# Designing a minibinder for an ArsR family transcriptional regulator

Target, an ArsR family regulator: MAKQKFNVERFFQALGDNTRLRLLNLMADQEICVCYFVEILGGPQPKVSRHLAYLRSAGIVAARREGKWMHYRIVVPPHIGAAQILKQTLGWLKEDKAMQSDRARLSKACCFPSKYALLDGAPLPTMIQETSCEAC

Starting minibinder, 85 residues: QQQQQQQILAELDEEDQDHVYYGFYYIETLEQHLDQFSEEELEQYLREAEELEEEDDEDFRPYRRYLRYLRSLLRRLIRRVRRQQ

A model of the two together, with the target as the first chain:
Amino acid sequence: MAKQKFNVERFFQALGDNTRLRLLNLMADQEICVCYFVEILGGPQPKVSRHLAYLRSAGIVAARREGKWMHYRIVVPPHIGAAQILKQTLGWLKEDKAMQSDRARLSKACCFPSKYALLDGAPLPTMIQETSCEAC
Amino acid sequence: QQQQQQQILAELDEEDQDHVYYGFYYIETLEQHLDQFSEEELEQYLREAEELEEEDDEDFRPYRRYLRYLRSLLRRLIRRVRRQQ
């Protein structure tokens, strides 16, 4: 009968939260272990996990389990309008100072993960064409 | 402790279980590196966990038992840090 439709309302609700926007900004162009989100945004871990579950249910991110590590990446929404809105949203966040600070913290953590207790042994983000570890 | 973790997992679907598995690892990491965390940081984590536990948030109700477990552990870790001062 009716095919499953992309939930536009849930998509917009997902974007309507500062913490979820910070997560999306950090996932731009890369897959990231939850441990980095917890380090950068702060604890406790369940707060971060709740937001990631919400983004996944909205069809914006996908999870991949690697042993004890959970990795997240943005997926292109199947709805063309949502995909365009998400792309523009990420471009907008790139210009925001607080979001730039988050990306700088990610870059620093990637350069020196052993300095952070929560990142000890954590896998590096993948799909980053060039990590700015030297710019730490 | 293993029994509590298994009870928490039994109440969750597969996706939610994955997040709680990472949560158990997160707790283990805090304990192993406790000397790198201040009392203030741990107290802030405890307050945030308590706020989540108090919220009537439908999306987070399945995690209530995990939050209780986390709260109990954070209180224990704070006591350990205080004894080291």
């Amino acid at each position: 009968m009716a095919k499953q439709k992309f939930n536009v309302e849930r998509f917009f609700q997902a974007l309507g939260d500062n913490t979820r926007l910070r997560l999306l900004n950090l996932m731009a162009d890369q897959e990231i272990c939850v441990c980095y989100f917890v380090e950068i945004l702060g604890g406790p871990q369940p707060k971060v996990s709740r937001h990631l579950a919400y983004l996944r249910s909205a069809g914006i991110v996908a999870a991949r389990r690697e042993g004890k590590w959970m990795h997240y990446r943005i997926v292109v929404p199947p709805h063309i309008g949502a995909a365009q809105i998400l792309k523009q949203t990420l471009g907008w966040l790139k210009e925001d100072k607080a979001m730039q600070s988050d990306r700088a913290r990610l870059s620093k953590a990637c350069c020196f993960p052993s300095k952070y207790a929560l990142l000890d042994g954590a896998p590096l983000p993948t799909m980053i064409q060039e990590t700015s570890c030297e710019a730490c | 402790q293993q029994q509590q973790q298994q009870q928490i997992l039994a109440e969750l679907d597969e996706e939610d279980q994955d997040h709680v598995y990472y949560g158990f690892y997160y707790i283990e990491t805090l304990e192993q590196h406790l000397d790198q965390f201040s009392e203030e940081e741990l107290e802030q984590y405890l307050r945030e966990a308590e706020e989540l536990e108090e919220e009537d948030d439908e999306d987070f109700r399945p995690y209530r038992r995990y939050l209780r477990y986390l709260r109990s552990l954070l209180r224990r870790l704070i006591r350990r840090v205080r004894r080291q001062q």

The binder's helix 2 lies across target strand residues Arg65, Trp69 and Met70 and reaches the target loop at Ala117 and Leu118. Helices 3 and 4 face the target stretch from Gly43 to Arg50. All structures here are modeled, and every verdict on binding is a prediction from those models, not a measurement.

Each design mutates the running best, initially the starting sequence. Residues belong to the binder unless marked as the target's.

## Around the target's Pro46 helix

Q: His19 hydrogen bonds to target Gln45 and Tyr72. What does His19 to Leu do?

A: Predicted binding is about the same, so the mutation is dropped. Leu19 trades target Tyr72 for packing against target Ser49 and Ala53, apparently an even exchange.

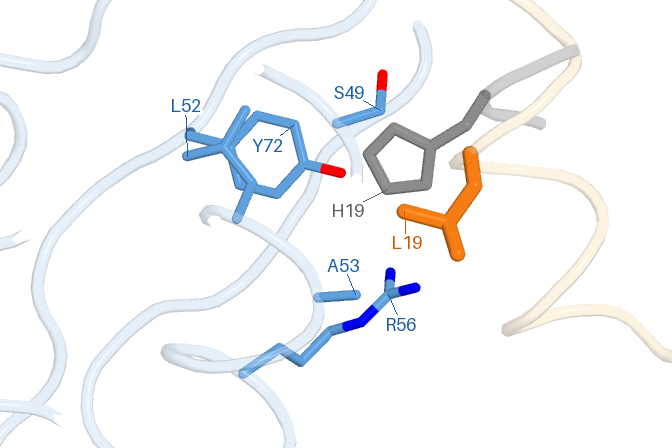
His19 to Leu, with the old side chain gray, the new one orange and target residues, including Ala53 and Tyr72, blue. Throughout, dashed lines are the polar contacts of just the one model drawn; the text counts only contacts that most of the models share.

Q: Glu48 rests against target Pro44. How does Glu48 to Phe fare?

A: It comes out behind in the prediction and is discarded. The complex cannot be modeled reliably, though an acid may simply suit nearby target Lys47 better.

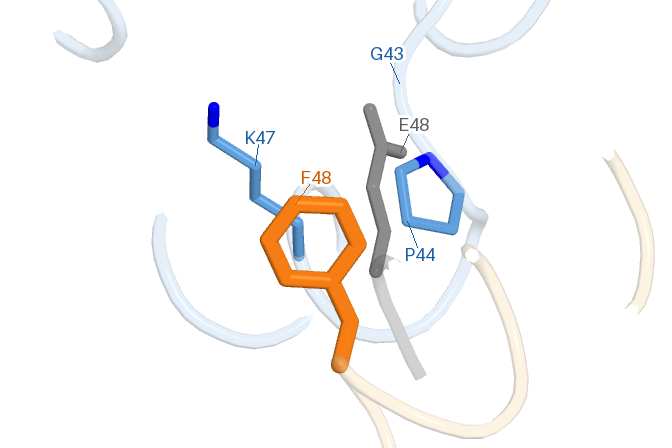
Glu48 to Phe beside target Pro44 and Lys47.

Q: Leu70 touches target Pro46. What about Leu70 to Tyr?

A: Predicted binding is stronger, making this the running best. Tyr70 covers both target Pro44 and Pro46, and the favorable packing of aromatic rings against prolines probably explains the gain.

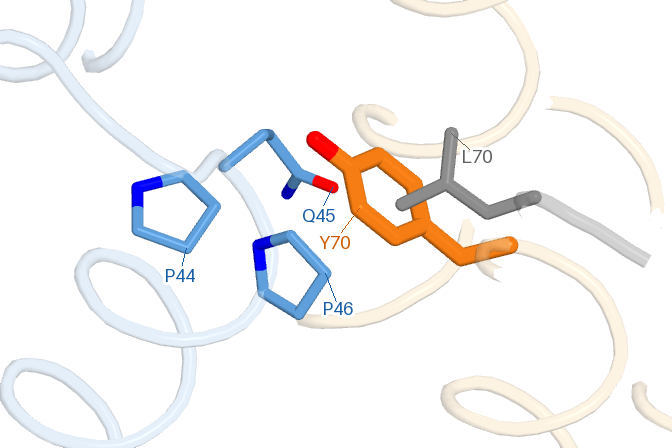
Leu70 to Tyr with target Pro44 and Pro46.

Q: Leu30 grazes target Leu118, and Leu67 sits against target Pro46. What follows from Leu30 to Ala with Leu67 to Ala?

A: The predicted effect is strongly negative, and neither is kept. No dependable binding arrangement emerges. Shortening the leucines may hollow out the interface or the binder's own core.

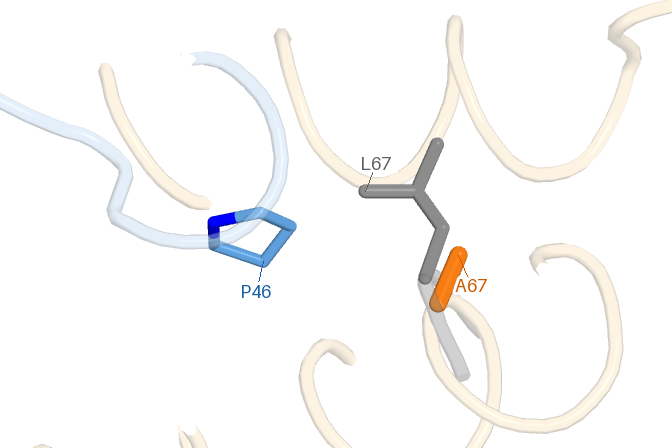
Leu67 to Ala next to target Pro46.

Q: Glu48 contacts target Pro44, while Tyr70 spans both target prolines. How do Glu48 to Tyr and Tyr70 to Asp do together?

A: They fall far behind in the prediction and are dropped. The binder's placement is uncertain, but a charge against the prolines could be costly, as could losing Glu48.

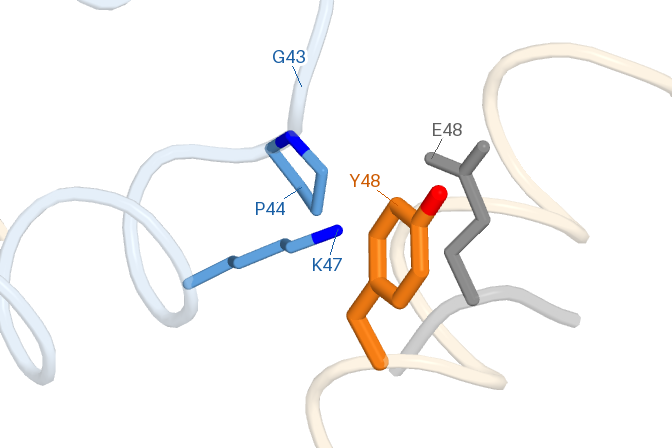
Glu48 to Tyr near target Pro44 and Lys47.

## Across helices 2 and 3

Q: His19 hydrogen bonds to target Ser49 and Tyr72, Tyr22 fills a patch around target Val34 and Trp69, and Leu52 meets target Pro46, Lys47 and Arg50. What comes of His19 to Ile, Tyr22 to Thr and Leu52 to Tyr?

A: The prediction hardly moves, and the running best stands. Ile19 touches target Ser49 and Ala53, Thr22 retains only target Val34 and Met70, and Tyr52 hydrogen bonds to target Arg50. Gains and losses may cancel.

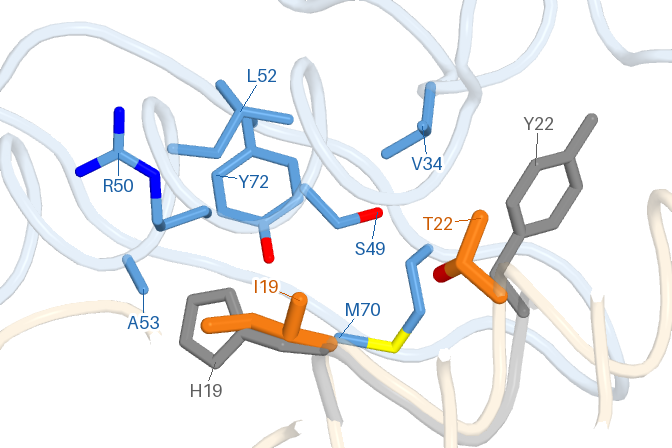
His19 to Ile and Tyr22 to Thr with target Val34, Ala53 and Met70.

Q: Glu41 has no stable partner, Tyr45 skims target Gly42 and Pro44, and Leu52 lies on target Pro46, Lys47 and Arg50. What of Glu41 to Arg, Tyr45 to Trp and Leu52 to Met?

A: The trio is predicted to strengthen binding and is carried forward. Trp45 hydrogen bonds to the target Gly42 backbone and covers target Gly43 and Pro44, while Glu48 gains a salt bridge to target Lys47. Met52 keeps leucine's partners, and Arg41 finds none here. Tryptophan's fit against exposed backbone is a plausible cause, though not isolated.

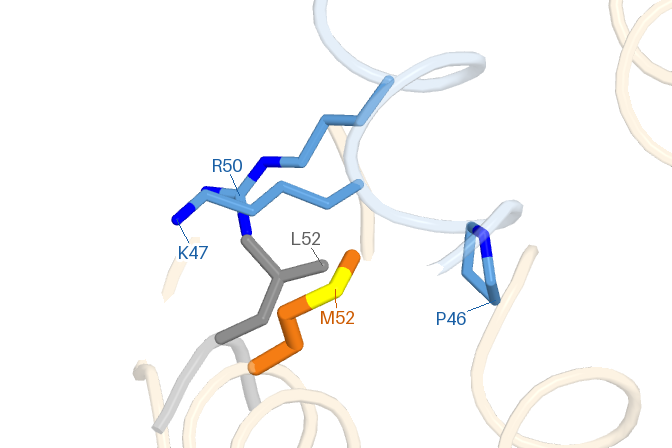
Binder Leu52 to Met against target Pro46, Lys47 and Arg50.

Q: His19 now hydrogen bonds to target Arg56 and Tyr72, and His33 touches target Ala117. What if His19 to Leu accompanies His33 to Arg?

A: The predicted effect is positive, and both join the running best. Leu19 rests on target Ala53, and Arg33 hydrogen bonds to the backbone of target Ala117 and Asp120. Since Leu19 alone was neutral earlier, the long arginine is the likelier contributor.

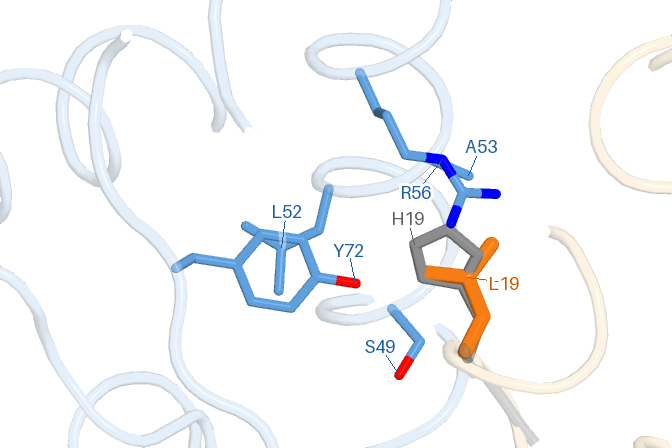
His19 to Leu among target Ala53, Arg56 and Tyr72.

Q: Asp18 forms a salt bridge with target Arg65, Tyr22 occupies the target Val34 patch, and Gln44 brushes target Gly42. How do Asp18 to Met, Tyr22 to Met and Gln44 to Tyr fare?

A: Predicted binding is weaker, so none stays. Met18 touches target Arg65 without pairing charges, Met22 loses target Cys35 and Gln45, and Tyr44 makes only glancing contact. The missing salt bridge may matter.

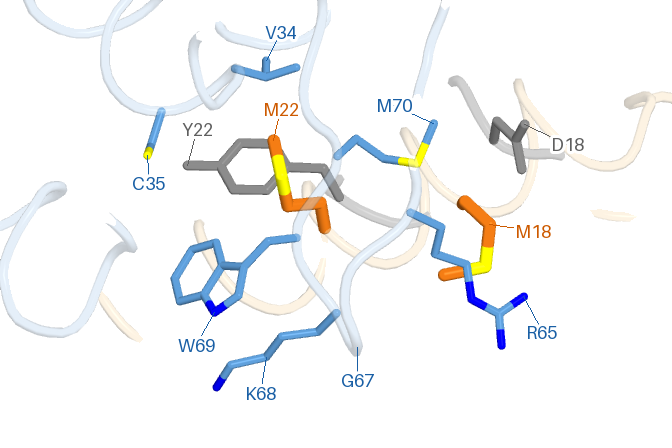
Asp18 to Met and Tyr22 to Met with target Val34, Arg65 and Met70.

Q: Phe60, in a loop, leans on target Arg50. What does Phe60 to Val change?

A: Very little in the prediction, and Phe60 remains. Valine still reaches target Arg50, suggesting that this contact needs no ring.

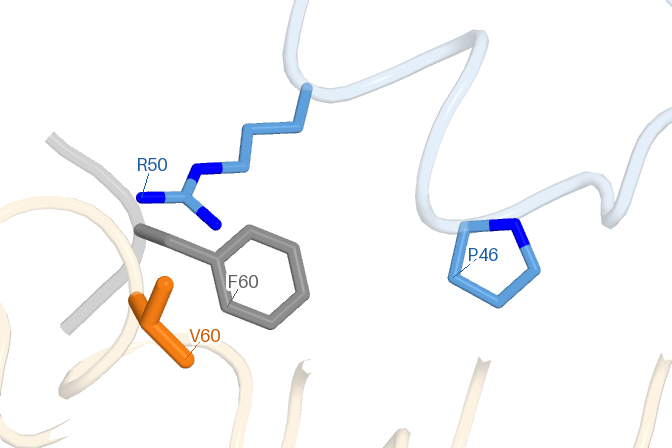
Phe60 to Val near target Pro46 and Arg50.

## The target's strands and loops

Q: Tyr21 lies against target Arg65, Lys68 and Met70 and hydrogen bonds to target Gly67, while Trp45 holds the target Gly42 loop. What about Tyr21 to Glu with Trp45 to Tyr?

A: This design comes out behind in the prediction and is set aside. Glu21 forms a salt bridge with target Arg65, but Tyr45 scarcely reaches the loop, and Glu48 and Glu55 lose their salt bridges. A looser helix 3 may be responsible.

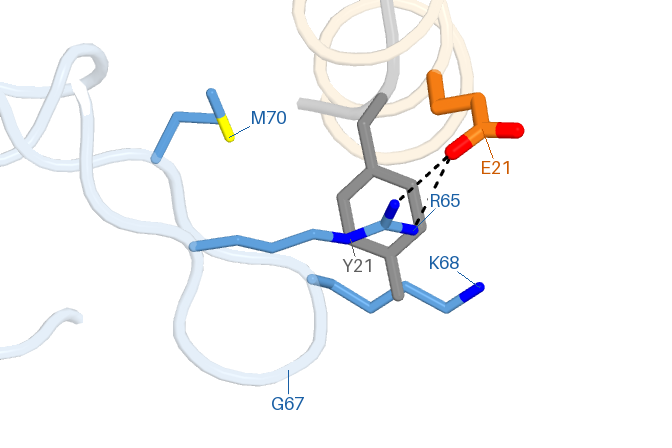
Tyr21 to Glu beside target Arg65, Gly67 and Lys68.

Q: Tyr25 contacts target Lys68 and Trp69, and Glu48 pairs with target Lys47. What follows from Tyr25 to Trp and Glu48 to Gln?

A: The pair is predicted to weaken binding and is dropped. Trp25 adds no partners, and Gln48 keeps target Pro44 but loses the salt bridge, a likely cost.

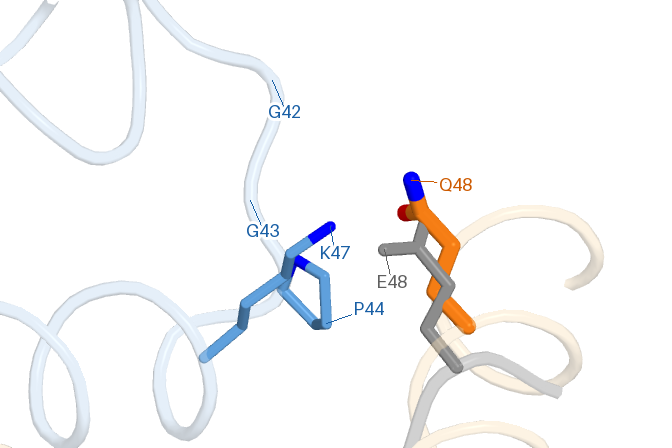
Glu48 to Gln with target Pro44 and Lys47.

Q: Tyr21 sits by the target Gly67 loop, and Phe37 covers target Ala117 and Leu118. How do Tyr21 to His and Phe37 to Tyr compare?

A: Predicted binding is much weaker, and neither is retained. His21 has no lasting contact, Tyr37 keeps the same partners, and Arg33 loses its hydrogen bond to target Asp120. Disengaging position 21 may explain part of the drop.

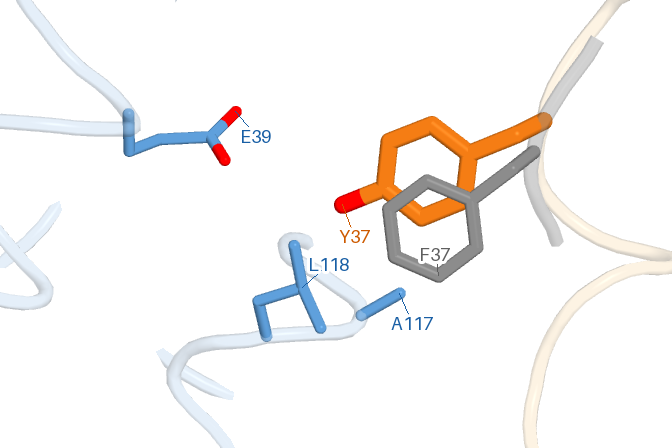
Phe37 to Tyr near target Glu39, Ala117 and Leu118.

Q: Glu48 touches target Pro44 and pairs with target Lys47. What does Glu48 to Arg do?

A: Its predicted effect is negative, so Glu48 stays. Arg48 hydrogen bonds to the target Gly42 backbone, but the salt bridges to target Lys47 and, from Glu55, to target Arg50 disappear. This basic surface seems to prefer an acid.

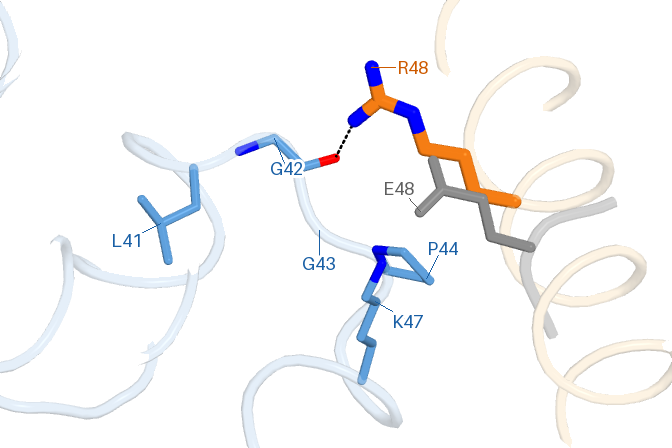
Glu48 to Arg beside target Gly42, Pro44 and Lys47.

Q: Tyr21 holds the target Gly67 loop, Tyr26 meets target Val38, Gln45 and Leu118, and Val81 has no stable partner. What of Tyr21 to Glu, Tyr26 to Ala and Val81 to Ile?

A: The design is roughly level in the prediction and is not adopted. Glu21 pairs with target Arg65 and Asp13 with target Arg56, while Ala26 and Ile81 make no steady contact. New salt bridges may offset the lost packing.

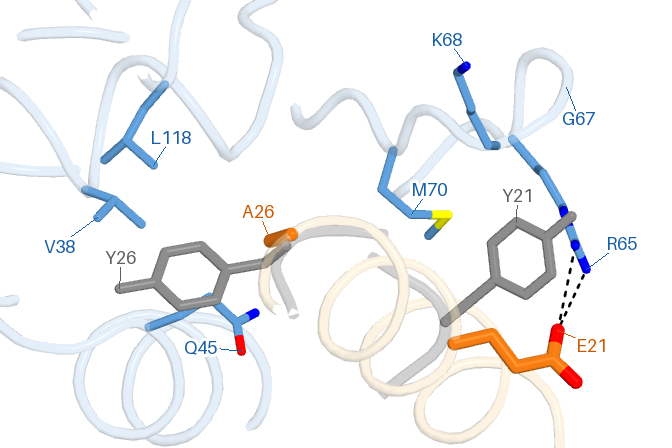
Tyr21 to Glu and Tyr26 to Ala with target Val38, Arg65 and Leu118.

Q: Tyr25 lies against target Lys68 and Trp69, and Arg41 now pairs with target Glu39. What comes of Tyr25 to Leu with Arg41 to Glu?

A: Predicted binding weakens, leaving the running best unchanged. Leu25 keeps both partners, but Glu41 loses the salt bridge and Trp45 slips off target Gly43. Repulsion from target Glu39 is a possible cause.

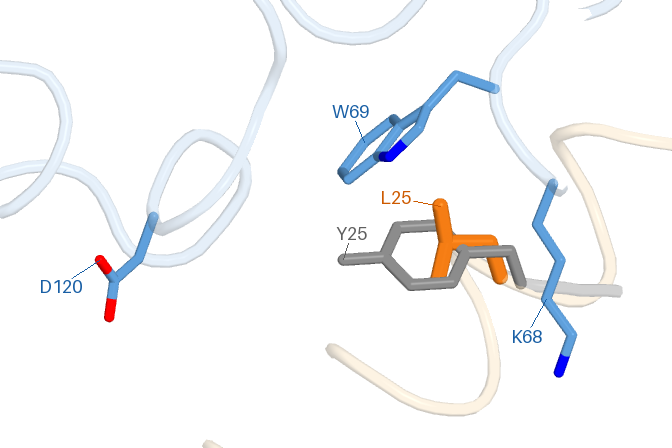
Tyr25 to Leu against target Lys68 and Trp69.

Q: Tyr25 has those same partners, and Arg71 has no steady one. How do Tyr25 to Asn and Arg71 to Ile fare?

A: They come out ahead in the prediction, and both are kept. Asn25 gives up target Trp69 but hydrogen bonds to the target Lys68 backbone, and Thr29 regains target Leu118. The short amide may suit this loop, although Ile71, still without a target contact, could help indirectly.

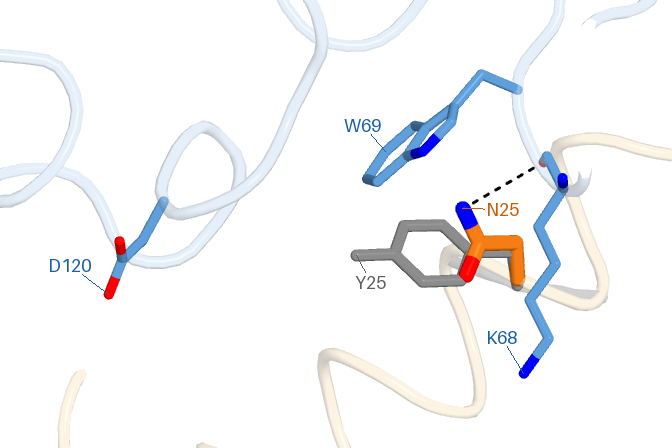
Tyr25 to Asn near target Lys68 and Trp69.

Q: Asp18 pairs with target Arg65, Phe60 touches target Arg50, and Tyr66 hydrogen bonds to target Gln45 and covers target Pro46. What about Asp18 to Gln, Phe60 to Tyr and Tyr66 to Ile?

A: They are predicted to weaken binding greatly and are discarded. Tyr60 adds target Tyr54, but Gln18 loses the salt bridge, Ile66 disengages and Tyr21 sheds most of its contacts. These losses probably act together.

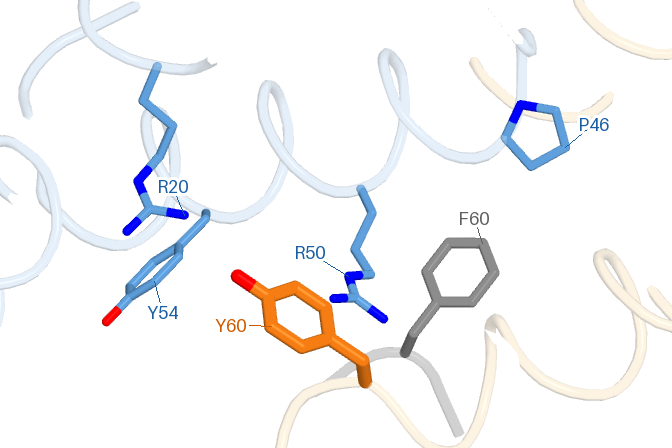
Phe60 to Tyr with target Arg50 and Tyr54.

## The whole interface

The overall best design carries Leu19, Asn25, Arg33, Arg41, Trp45, Met52, Tyr70 and Ile71, and its predicted binding is far stronger than the starting design's.

Its sequence: QQQQQQQILAELDEEDQDLVYYGFNYIETLEQRLDQFSEERLEQWLREAEEMEEEDDEDFRPYRRYLRYYISLLRRLIRRVRRQQ

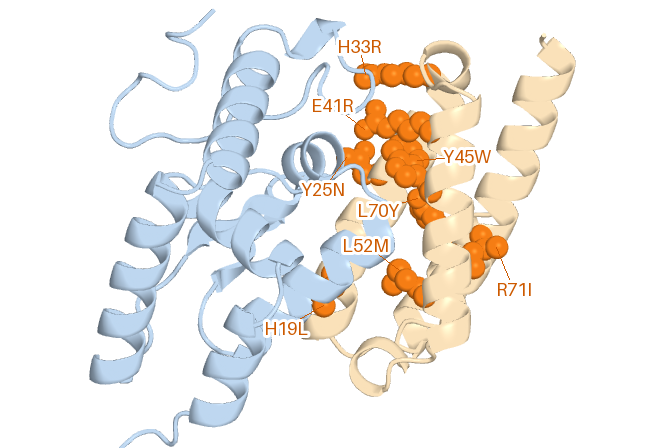
The final complex, with the target pale blue, the binder pale orange and side chains that differ from the start as orange spheres.

The predictions favor aromatic and nonpolar cover over the target from Gly42 to Pro46. Tyr70 has the clearest support, while the evidence for Trp45, Tyr66 and Leu67 comes from combined mutations. They also favor complementary charges, chiefly Glu48 opposite target Lys47, and probably Asp18 opposite target Arg65 and Arg41 near target Glu39. The target's loops appear to reward side chains that hydrogen bond to backbone, as Tyr21, Asn25 and Arg33 do. Positions 19 and 60 tolerate aliphatic residues.

The predictions argue against removing the acids at 18 and 48, placing a charge at 70, shrinking Leu30 and Leu67 together, or leaving positions 21 and 66 without a partner on the target.